How do you grip a protein surface made largely of leucine and tryptophan, with lysine and arginine around its edges? Greasy side chains offer plenty of area to bury but few directional bonds, while charged ones are already comfortable in water. That was the problem posed by a mostly helical site on TcmP, the tetracenomycin polyketide synthesis O-methyltransferase from Pseudomonadota.

Target sequence: MTTRFSPDSITALSETMLITLWAKATETMRADGILHDAEALRMMGLIDYDFDKFTKAKTSQVGGCGRAYLIDNITRNFIAEHPQAVVVQLGAGLDARFERLGRPAIAAWYDLDLPEVIEVRRRLLPESSNHYIGASLFDEAWADSVATHGKPVLLEGVLMYFEEHEVKAFFDMVSRKLPGAEVVLDILPKKLVGHAKQHDALSKMNTKPPEFKWGVAQASDLEGLHSGIKLLSQTGLSSICRKRYPWLLRLIYLTAWGLRNLDMQIVHLRVAGFQTGIR

The starting design was a three-helix minibinder of 70 residues: SLTEDFEATAAQFRFIVGLIRTDNSLSEKEQDRLVNILTRHMNIAYKRYLAGEDFNKLDDKEVDKYAATL

Computed backbone of the complex, before any changes:
Amino acid sequence: MTTRFSPDSITALSETMLITLWAKATETMRADGILHDAEALRMMGLIDYDFDKFTKAKTSQVGGCGRAYLIDNITRNFIAEHPQAVVVQLGAGLDARFERLGRPAIAAWYDLDLPEVIEVRRRLLPESSNHYIGASLFDEAWADSVATHGKPVLLEGVLMYFEEHEVKAFFDMVSRKLPGAEVVLDILPKKLVGHAKQHDALSKMNTKPPEFKWGVAQASDLEGLHSGIKLLSQTGLSSICRKRYPWLLRLIYLTAWGLRNLDMQIVHLRVAGFQTGIR
Amino acid sequence: SLTEDFEATAAQFRFIVGLIRTDNSLSEKEQDRLVNILTRHMNIAYKRYLAGEDFNKLDDKEVDKYAATL
């Protein structure tokens, strides 16, 4: 017997979390999907919400899955190289990456979001061998609680909604509290800052969509946010998604201008601690 | 519907053209080149839309041809 949840009764869930859930569930229903997420499909079936209003949001649907696929691959490779990894998924929402990766046996896996989001997450996707943290990602206390003997990697997907000074503060905190941590995140192109209404899924929301507040002109600009940041790799989202896009985007992402100015990037960073005589 | 899909495509076209035209790192010639390529394809899509056809089914050979000129 399935108990359905309405957005009003699950007030901590933003529609942006429902869009990303819908994208992964929809991809799972495809025979040729780039991502398989049985938990997303199950959770979508439990939520009393009109997901059909997003059916024309093809760019966001495949893009959300492409982002998850690329981050999943980086995480899987990190764990293979570091069996004692400590993974922290920041802004976890309802994303079931731990489950998608087969509940890896590593030092620890943390899924972090605001307390009210974690409360709802527990009802829809109970913890197994992972750990949920109800905290702001800007609250340094969570970093203290996850500082361990393991090799830390932080997975981030929400920084585009924050001001640049907040993004800088986040990386400063990582440098101080988790020196040597690696960070994997999606990066909004700078030209899309202020243009969330152009997003094919956000424009369909019942509630006011959040605005994109931060992006970069190129991935190497990230090294300017903090002296300890080193860019390890970057992958444009269109590299795996372009064939699924509507024709206009398929064309623009063939141009150097489009790739440079409109393509979301998945980046892998390392964040060194401040100079203490060790490099 | 085809009408809703075309209106969304046209809105996206206008948005991207606006971003190209305000990109101060591009010369006017570079802006014209990019906008002309997008406009040509938009005109093809519009003709298909007026004919009641699937304008999202752009000929892969035409897309590759324009990619080679970029």

Nothing here was measured: the structures and every effect on binding were computed predictions.

In the starting model, the binder's helices gathered around the target's stretch from Trp247 to Leu262, with salt bridges to the target's Lys56, Lys191 and Arg250. Below, Lys56 and all residues numbered above 70 belong to the target, and the rest belong to the binder. Each mutant was made from the parent, meaning the best design up to that point.

The first mutant was I16E/I37A/Y66L. Ile16, on helix 1, had nestled against the target's Leu248, Ile252 and Leu262, while Ile37 rested on Leu251 and Tyr66 grazed it. Predicted engagement of the target waned, and the parent was kept. Glu16 held only Ile252 and Ala37 had no lasting contact, although Leu66 now leaned on Leu251. Placing a carboxylate among hydrocarbons was probably costly, as may have been shortening residue 37, but the effects could not be separated.

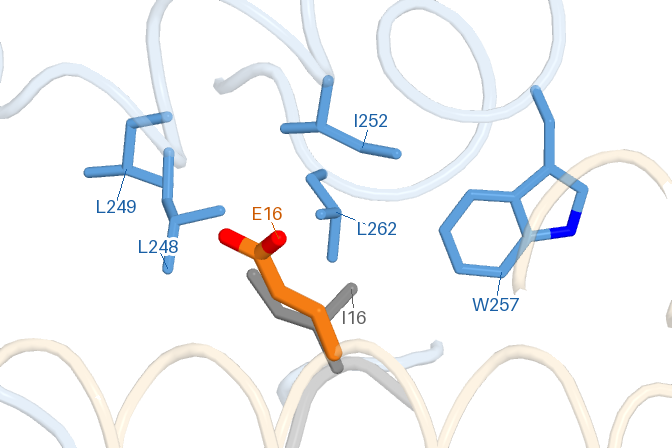
I16E, with the old side chain in gray, the new one in orange, and the target's Leu248, Leu249, Ile252, Trp257 and Leu262 in blue. In every panel, a dashed line is a polar contact in that particular model; the text goes by what most predictions agree on, which may be fewer bonds.

F13Y added a hydroxyl to a helix 1 ring that lay against the target's Leu248. Built from the parent, this mutant was predicted to be neither the stronger nor the weaker binder, and it was set aside. Tyr13 only brushed Leu248, suggesting that close contact here mattered little.

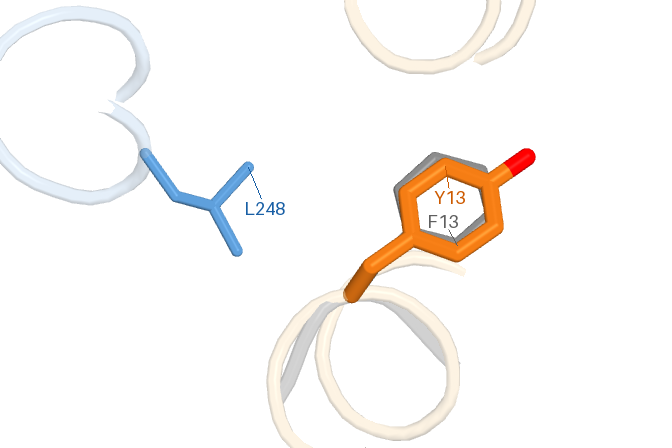
F13Y beside the target's Leu248.

In N36D/I37M/K57V, only Ile37 on helix 2 had been in steady contact with the target, at Leu251. With these swaps, the modelled complex seemed more tightly bound, and the mutant became the parent. Met37 reached Thr255 as well as Leu251, Val57 on helix 3 settled against Trp247, and Asp36 stayed off the interface. The backbone of Phe55 also gained a hydrogen bond to Trp247. Better coverage of the greasy patch was a plausible cause, though no single swap could claim the gain.

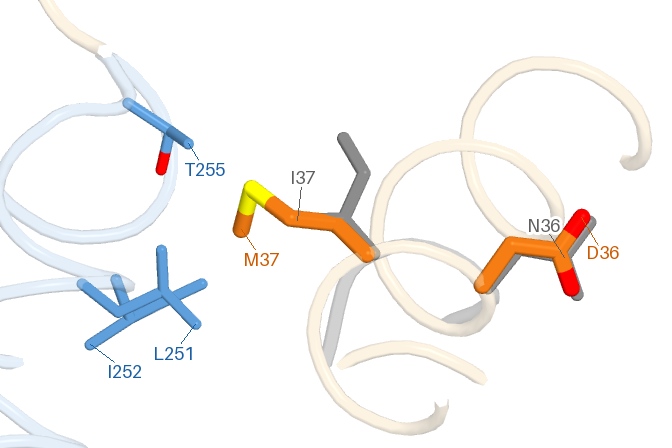
I37M and N36D with the target's Leu251, Ile252 and Thr255.

L19E/M37Q/L70F changed three nonpolar contacts: Leu19 with the target's Trp257, Met37 with Leu251 and Thr255, and the terminal Leu70 with Leu254. In predicted binding, the mutant was severely impaired, and it was dropped. Glu19 still touched Trp257 and even formed a salt bridge with Lys191, but Gln37 scarcely reached Leu251, Phe70 had no stable partner, and Val57 came off Trp247. The new ion pair apparently could not repay the loss of hydrophobic packing in several places.

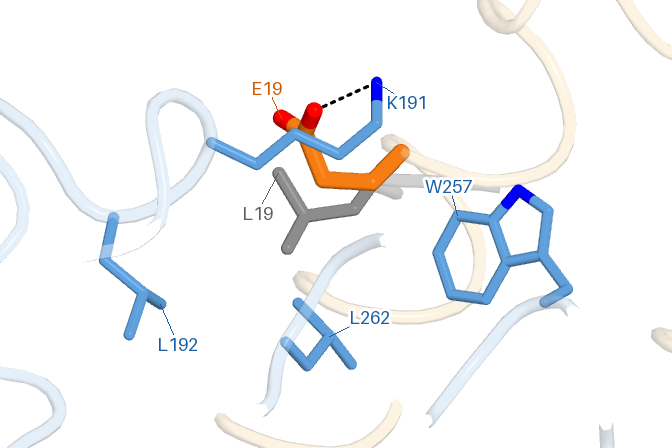
L19E among the target's Lys191, Leu192, Trp257 and Leu262.

D5S replaced the helix 1 aspartate that formed a salt bridge with the target's Lys56. In the prediction, it looked like neither a better nor a worse binder than the parent, which stayed. Ser5 made only glancing contact with the lysine. Salt bridges at the edge of an interface compete with water, which may be why this one was dispensable.

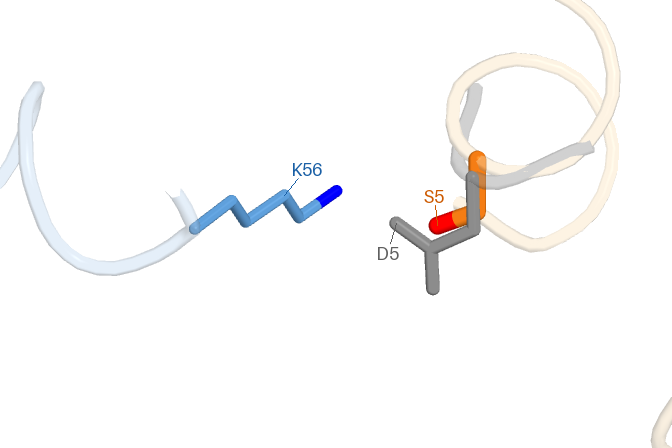
D5S next to the target's Lys56.

M37I put the original isoleucine back where methionine spanned the target's Leu251 and Thr255. Computed engagement of the target persisted essentially unchanged, and Met37 was retained. Ile37 kept Leu251 and gave up Thr255. Because this reversal isolated position 37, it suggested that the earlier gain owed more to K57V, N36D or both than to methionine's longer reach.

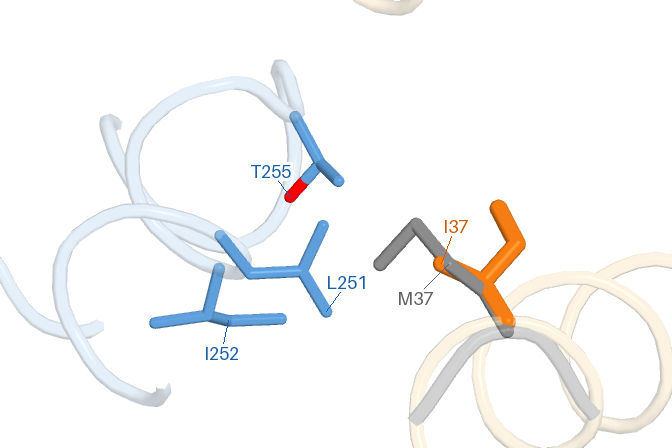
M37I with the target's Leu251, Ile252 and Thr255.

F15E swapped out a helix 1 ring that lay across the target's Leu192, His195 and Gln198. The modelled complex seemed just as tightly bound, and the swap was not adopted. Glu15 lost Leu192 but stayed against Gln198 and hydrogen-bonded to His195. This corner of the site is fairly polar, so a hydrogen bond may have substituted for the ring, or the position may simply have contributed little.

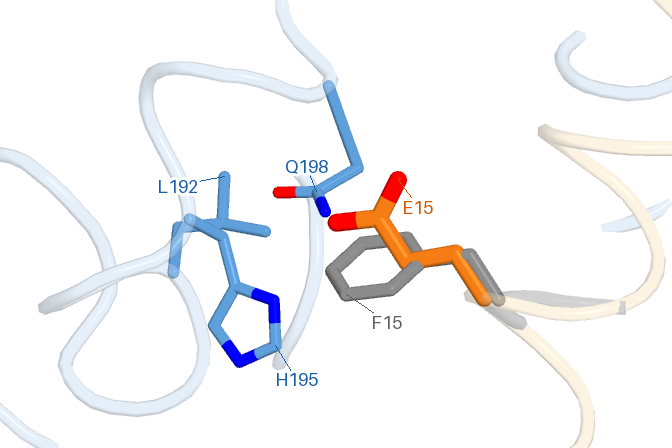
F15E facing the target's Leu192, His195 and Gln198.

D23M/A67F/L70H altered a loop and the binder's tail end. In the loop, Asp23 had made a salt bridge with the target's Lys191 and a hydrogen bond to Trp257, while Ala67 skimmed Leu254 and Leu70 sat against it. Predicted binding was impaired, so the parent stood. Met23 touched Lys191, Trp257 and Asn261, and Phe67 covered Leu254 and Thr255, but His70 found no steady partner and Met37 lost Thr255. The added bulk probably failed to offset the loss of Asp23's polar bonds, Leu70's packing or both.

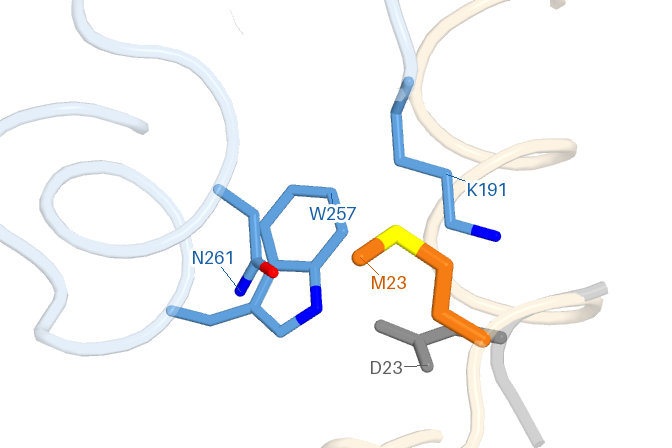
D23M with the target's Lys191, Trp257 and Asn261.

Next came F15Q/L34I/F55L. Phe15 had contacted the target's Leu192, His195 and Gln198, Leu34 on helix 2 had touched Thr255 and Trp257, and Phe55 had bonded to Trp247 through its backbone. The mutant was computed to bind neither more strongly nor more weakly than its parent and went no further. Gln15 kept only Gln198, and Ile34 only Trp257. Leu55 preserved the hydrogen bond, as one might expect of a main-chain interaction. Position 15 again looked forgiving, even without a bond to His195.

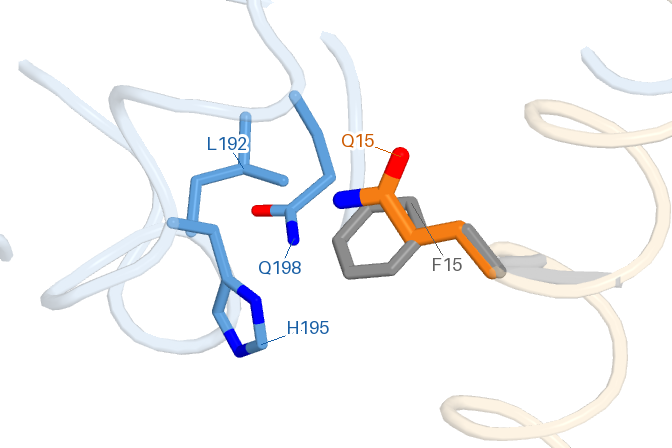
F15Q facing the target's Leu192, His195 and Gln198.

A45P put proline into helix 2, where a small alanine had sat against the target's Trp247. In the model, this looked like a worse binder than the parent, and it was discarded. Pro45 still touched Trp247, but Thr9 and Met42 both lost that ring, and Met37 lost Thr255. Proline lacks the amide hydrogen that a helix uses for bonding, so it likely distorted the surface cradling the tryptophan.

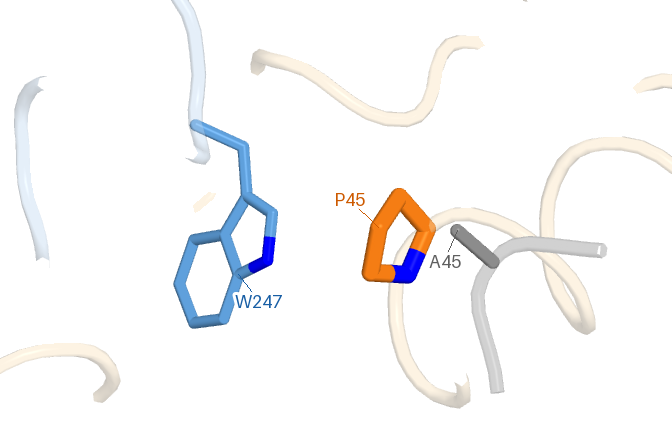
A45P beside the target's Trp247.

D59M replaced a helix 3 aspartate that had no lasting contact with the target. Predicted engagement intensified, and this mutant became the parent. Met59 lay against Trp247, and its surroundings shifted: Asn56 gained a hydrogen bond to Trp247, the backbone of Asp60 bonded to Arg250, and Met37 reached Ile252. Meanwhile His41, Phe55 and Val57 gave up their earlier interactions with Trp247. This gain belonged to a single swap, probably because a flexible, nonpolar side chain suits an indole ring better than a carboxylate does.

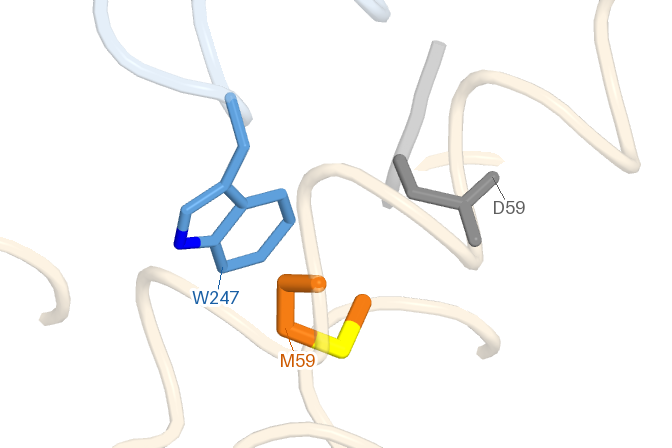
D59M near the target's Trp247, with the old binder laid onto the new pose.

H41M changed a helix 2 histidine that now rested on the target's Leu251. Predicted binding was about the same, and the histidine stayed. Met41 made the same contact, while Met37 slipped off Ile252. A greasier side chain seemed to add little when it reached nothing new.

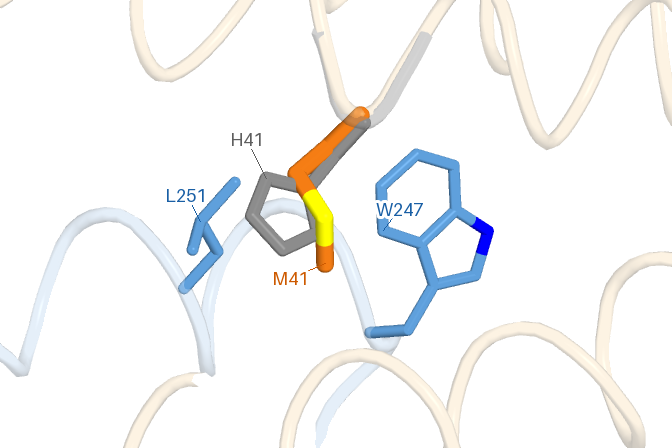
H41M with the target's Trp247 and Leu251.

M42V shortened the neighbouring residue, which had pressed against the target's Trp247. The computed complex seemed just as tightly bound, leaving the parent in place. Val42 only grazed Trp247 and Leu248. With Thr9, Ala45 and Met59 also around the tryptophan, this contact may have been redundant.

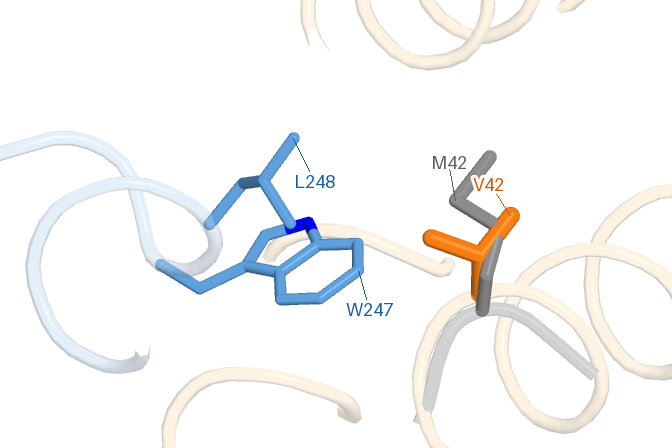
M42V near the target's Trp247 and Leu248.

Q12L/H41F/K61E made one swap in each helix. Gln12 had lain on the target's Leu248 and Leu249, His41 on Leu251, and Lys61 had no steady partner. Binding-wise, the mutant was predicted to be unchanged, and it was not carried forward. Leu12 kept both leucines, Phe41 added Trp247, and Glu61 stayed clear of the target. Elsewhere, Ile16 traded Leu248 for Ile252, which Met37 lost. Small gains and losses may have cancelled.

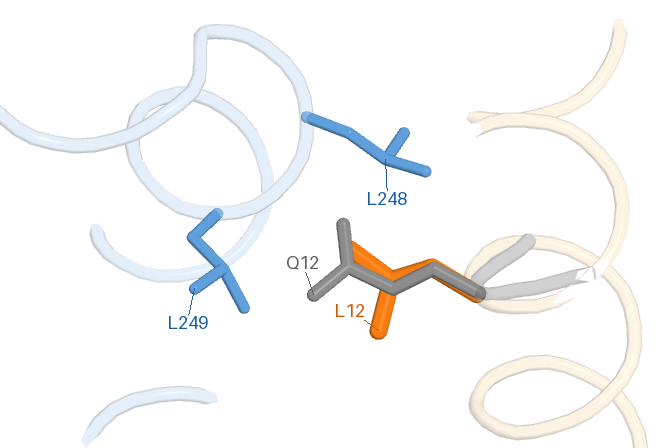
Q12L against the target's Leu248 and Leu249.

In F13M/H41F/Y66V, the outgoing Phe13 had just skimmed the target's Leu248, His41 had touched Leu251, and Tyr66 on helix 3 had covered Leu251 and Leu254. The modelled mutant looked no better or worse a binder than the parent, which was kept. Met13 remained marginal, Phe41 again added Trp247, and Val66 held only Leu254. In neither combination had the extra aromatic contact at position 41 brought a net benefit.

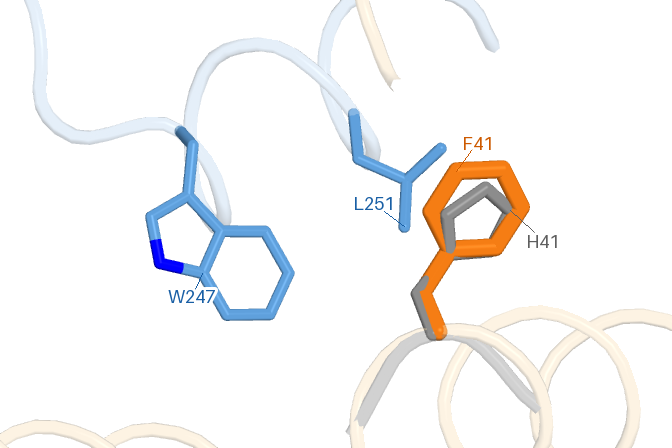
H41F with the target's Trp247 and Leu251.

T9I/M37I/R40Y replaced Thr9, which sat on the target's Trp247, Met37, which spanned Leu251, Ile252 and Thr255, and Arg40, which lay off the interface. Predicted engagement held steady, and the swaps were left behind. Ile9 added Leu248, Ile37 retreated to Leu251 alone, and Tyr40 made no lasting contact. The packing gained on one helix may have balanced that lost on the other.

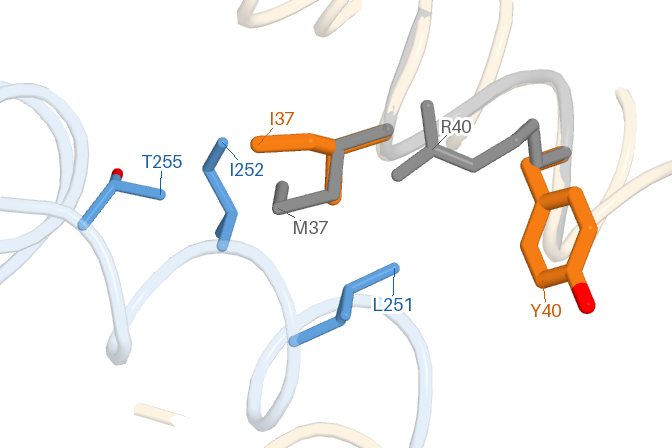
M37I and R40Y with the target's Leu251, Ile252 and Thr255.

F55V trimmed a helix 3 residue that by now only brushed the target's Trp247. The mutant was expected to bind neither more strongly nor more weakly, so the parent remained. Val55 was similarly peripheral. Asn56 lost its hydrogen bond to Trp247 and Met37 lost Ile252, which suggested that neither contact was essential to the benefit of D59M.

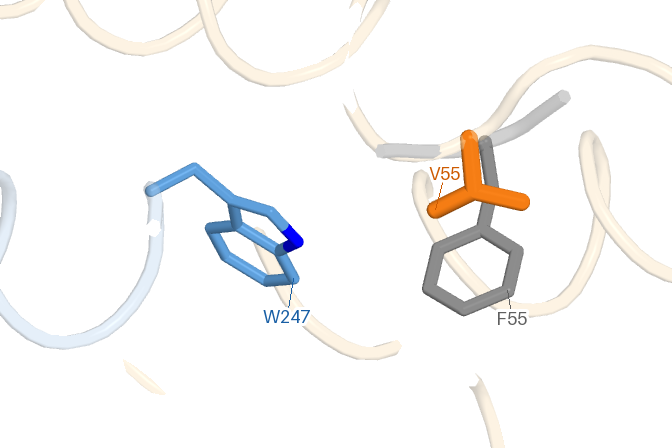
F55V beside the target's Trp247.

The best design overall was therefore N36D/I37M/K57V/D59M. It had a confidently modelled interface and was predicted to bind far better than the starting design.

Final sequence: SLTEDFEATAAQFRFIVGLIRTDNSLSEKEQDRLVDMLTRHMNIAYKRYLAGEDFNVLMDKEVDKYAATL

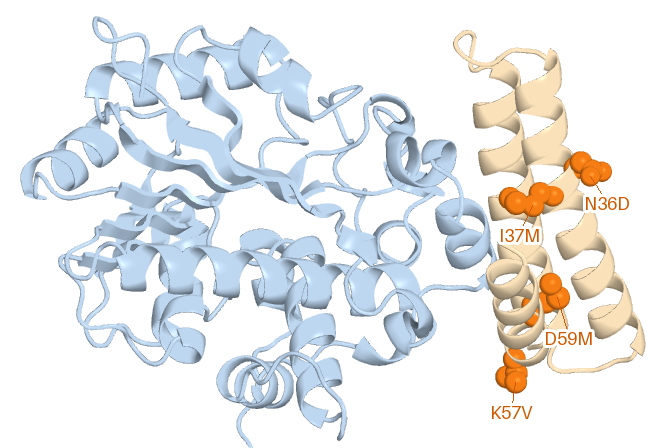
The whole final complex, with the target in pale blue, the binder in pale orange, and the side chains that differ from the start as orange spheres.

For this target, the predictions favored nonpolar coverage of Trp247 and the leucine-rich stretch running to Trp257. The clearest single preference was for methionine over aspartate at binder position 59, together with a helix-friendly alanine at 45. Val57 and Asp36 arrived with a gain, although their shares remained unresolved. Methionine and isoleucine served equally at 37, over the target's Leu251. Mutants with several swaps argued, less directly, for keeping aliphatic side chains at 16, 19 and 70, and an aspartate at 23 to pair with the target's Lys191 and Trp257. In the final model, Ile20, Leu38 and Val63 added packing, and Asp60 and Asp64 paired with the target's Arg250, but none of these was tested.

Binder positions 5, 13, 15, 41, 42 and 55 each tolerated a swap on its own. What the predictions disfavored was proline at 45, along with combinations that put glutamate at 16 or 19 while making 37 small or polar, or that gave up Asp23 and Leu70 together.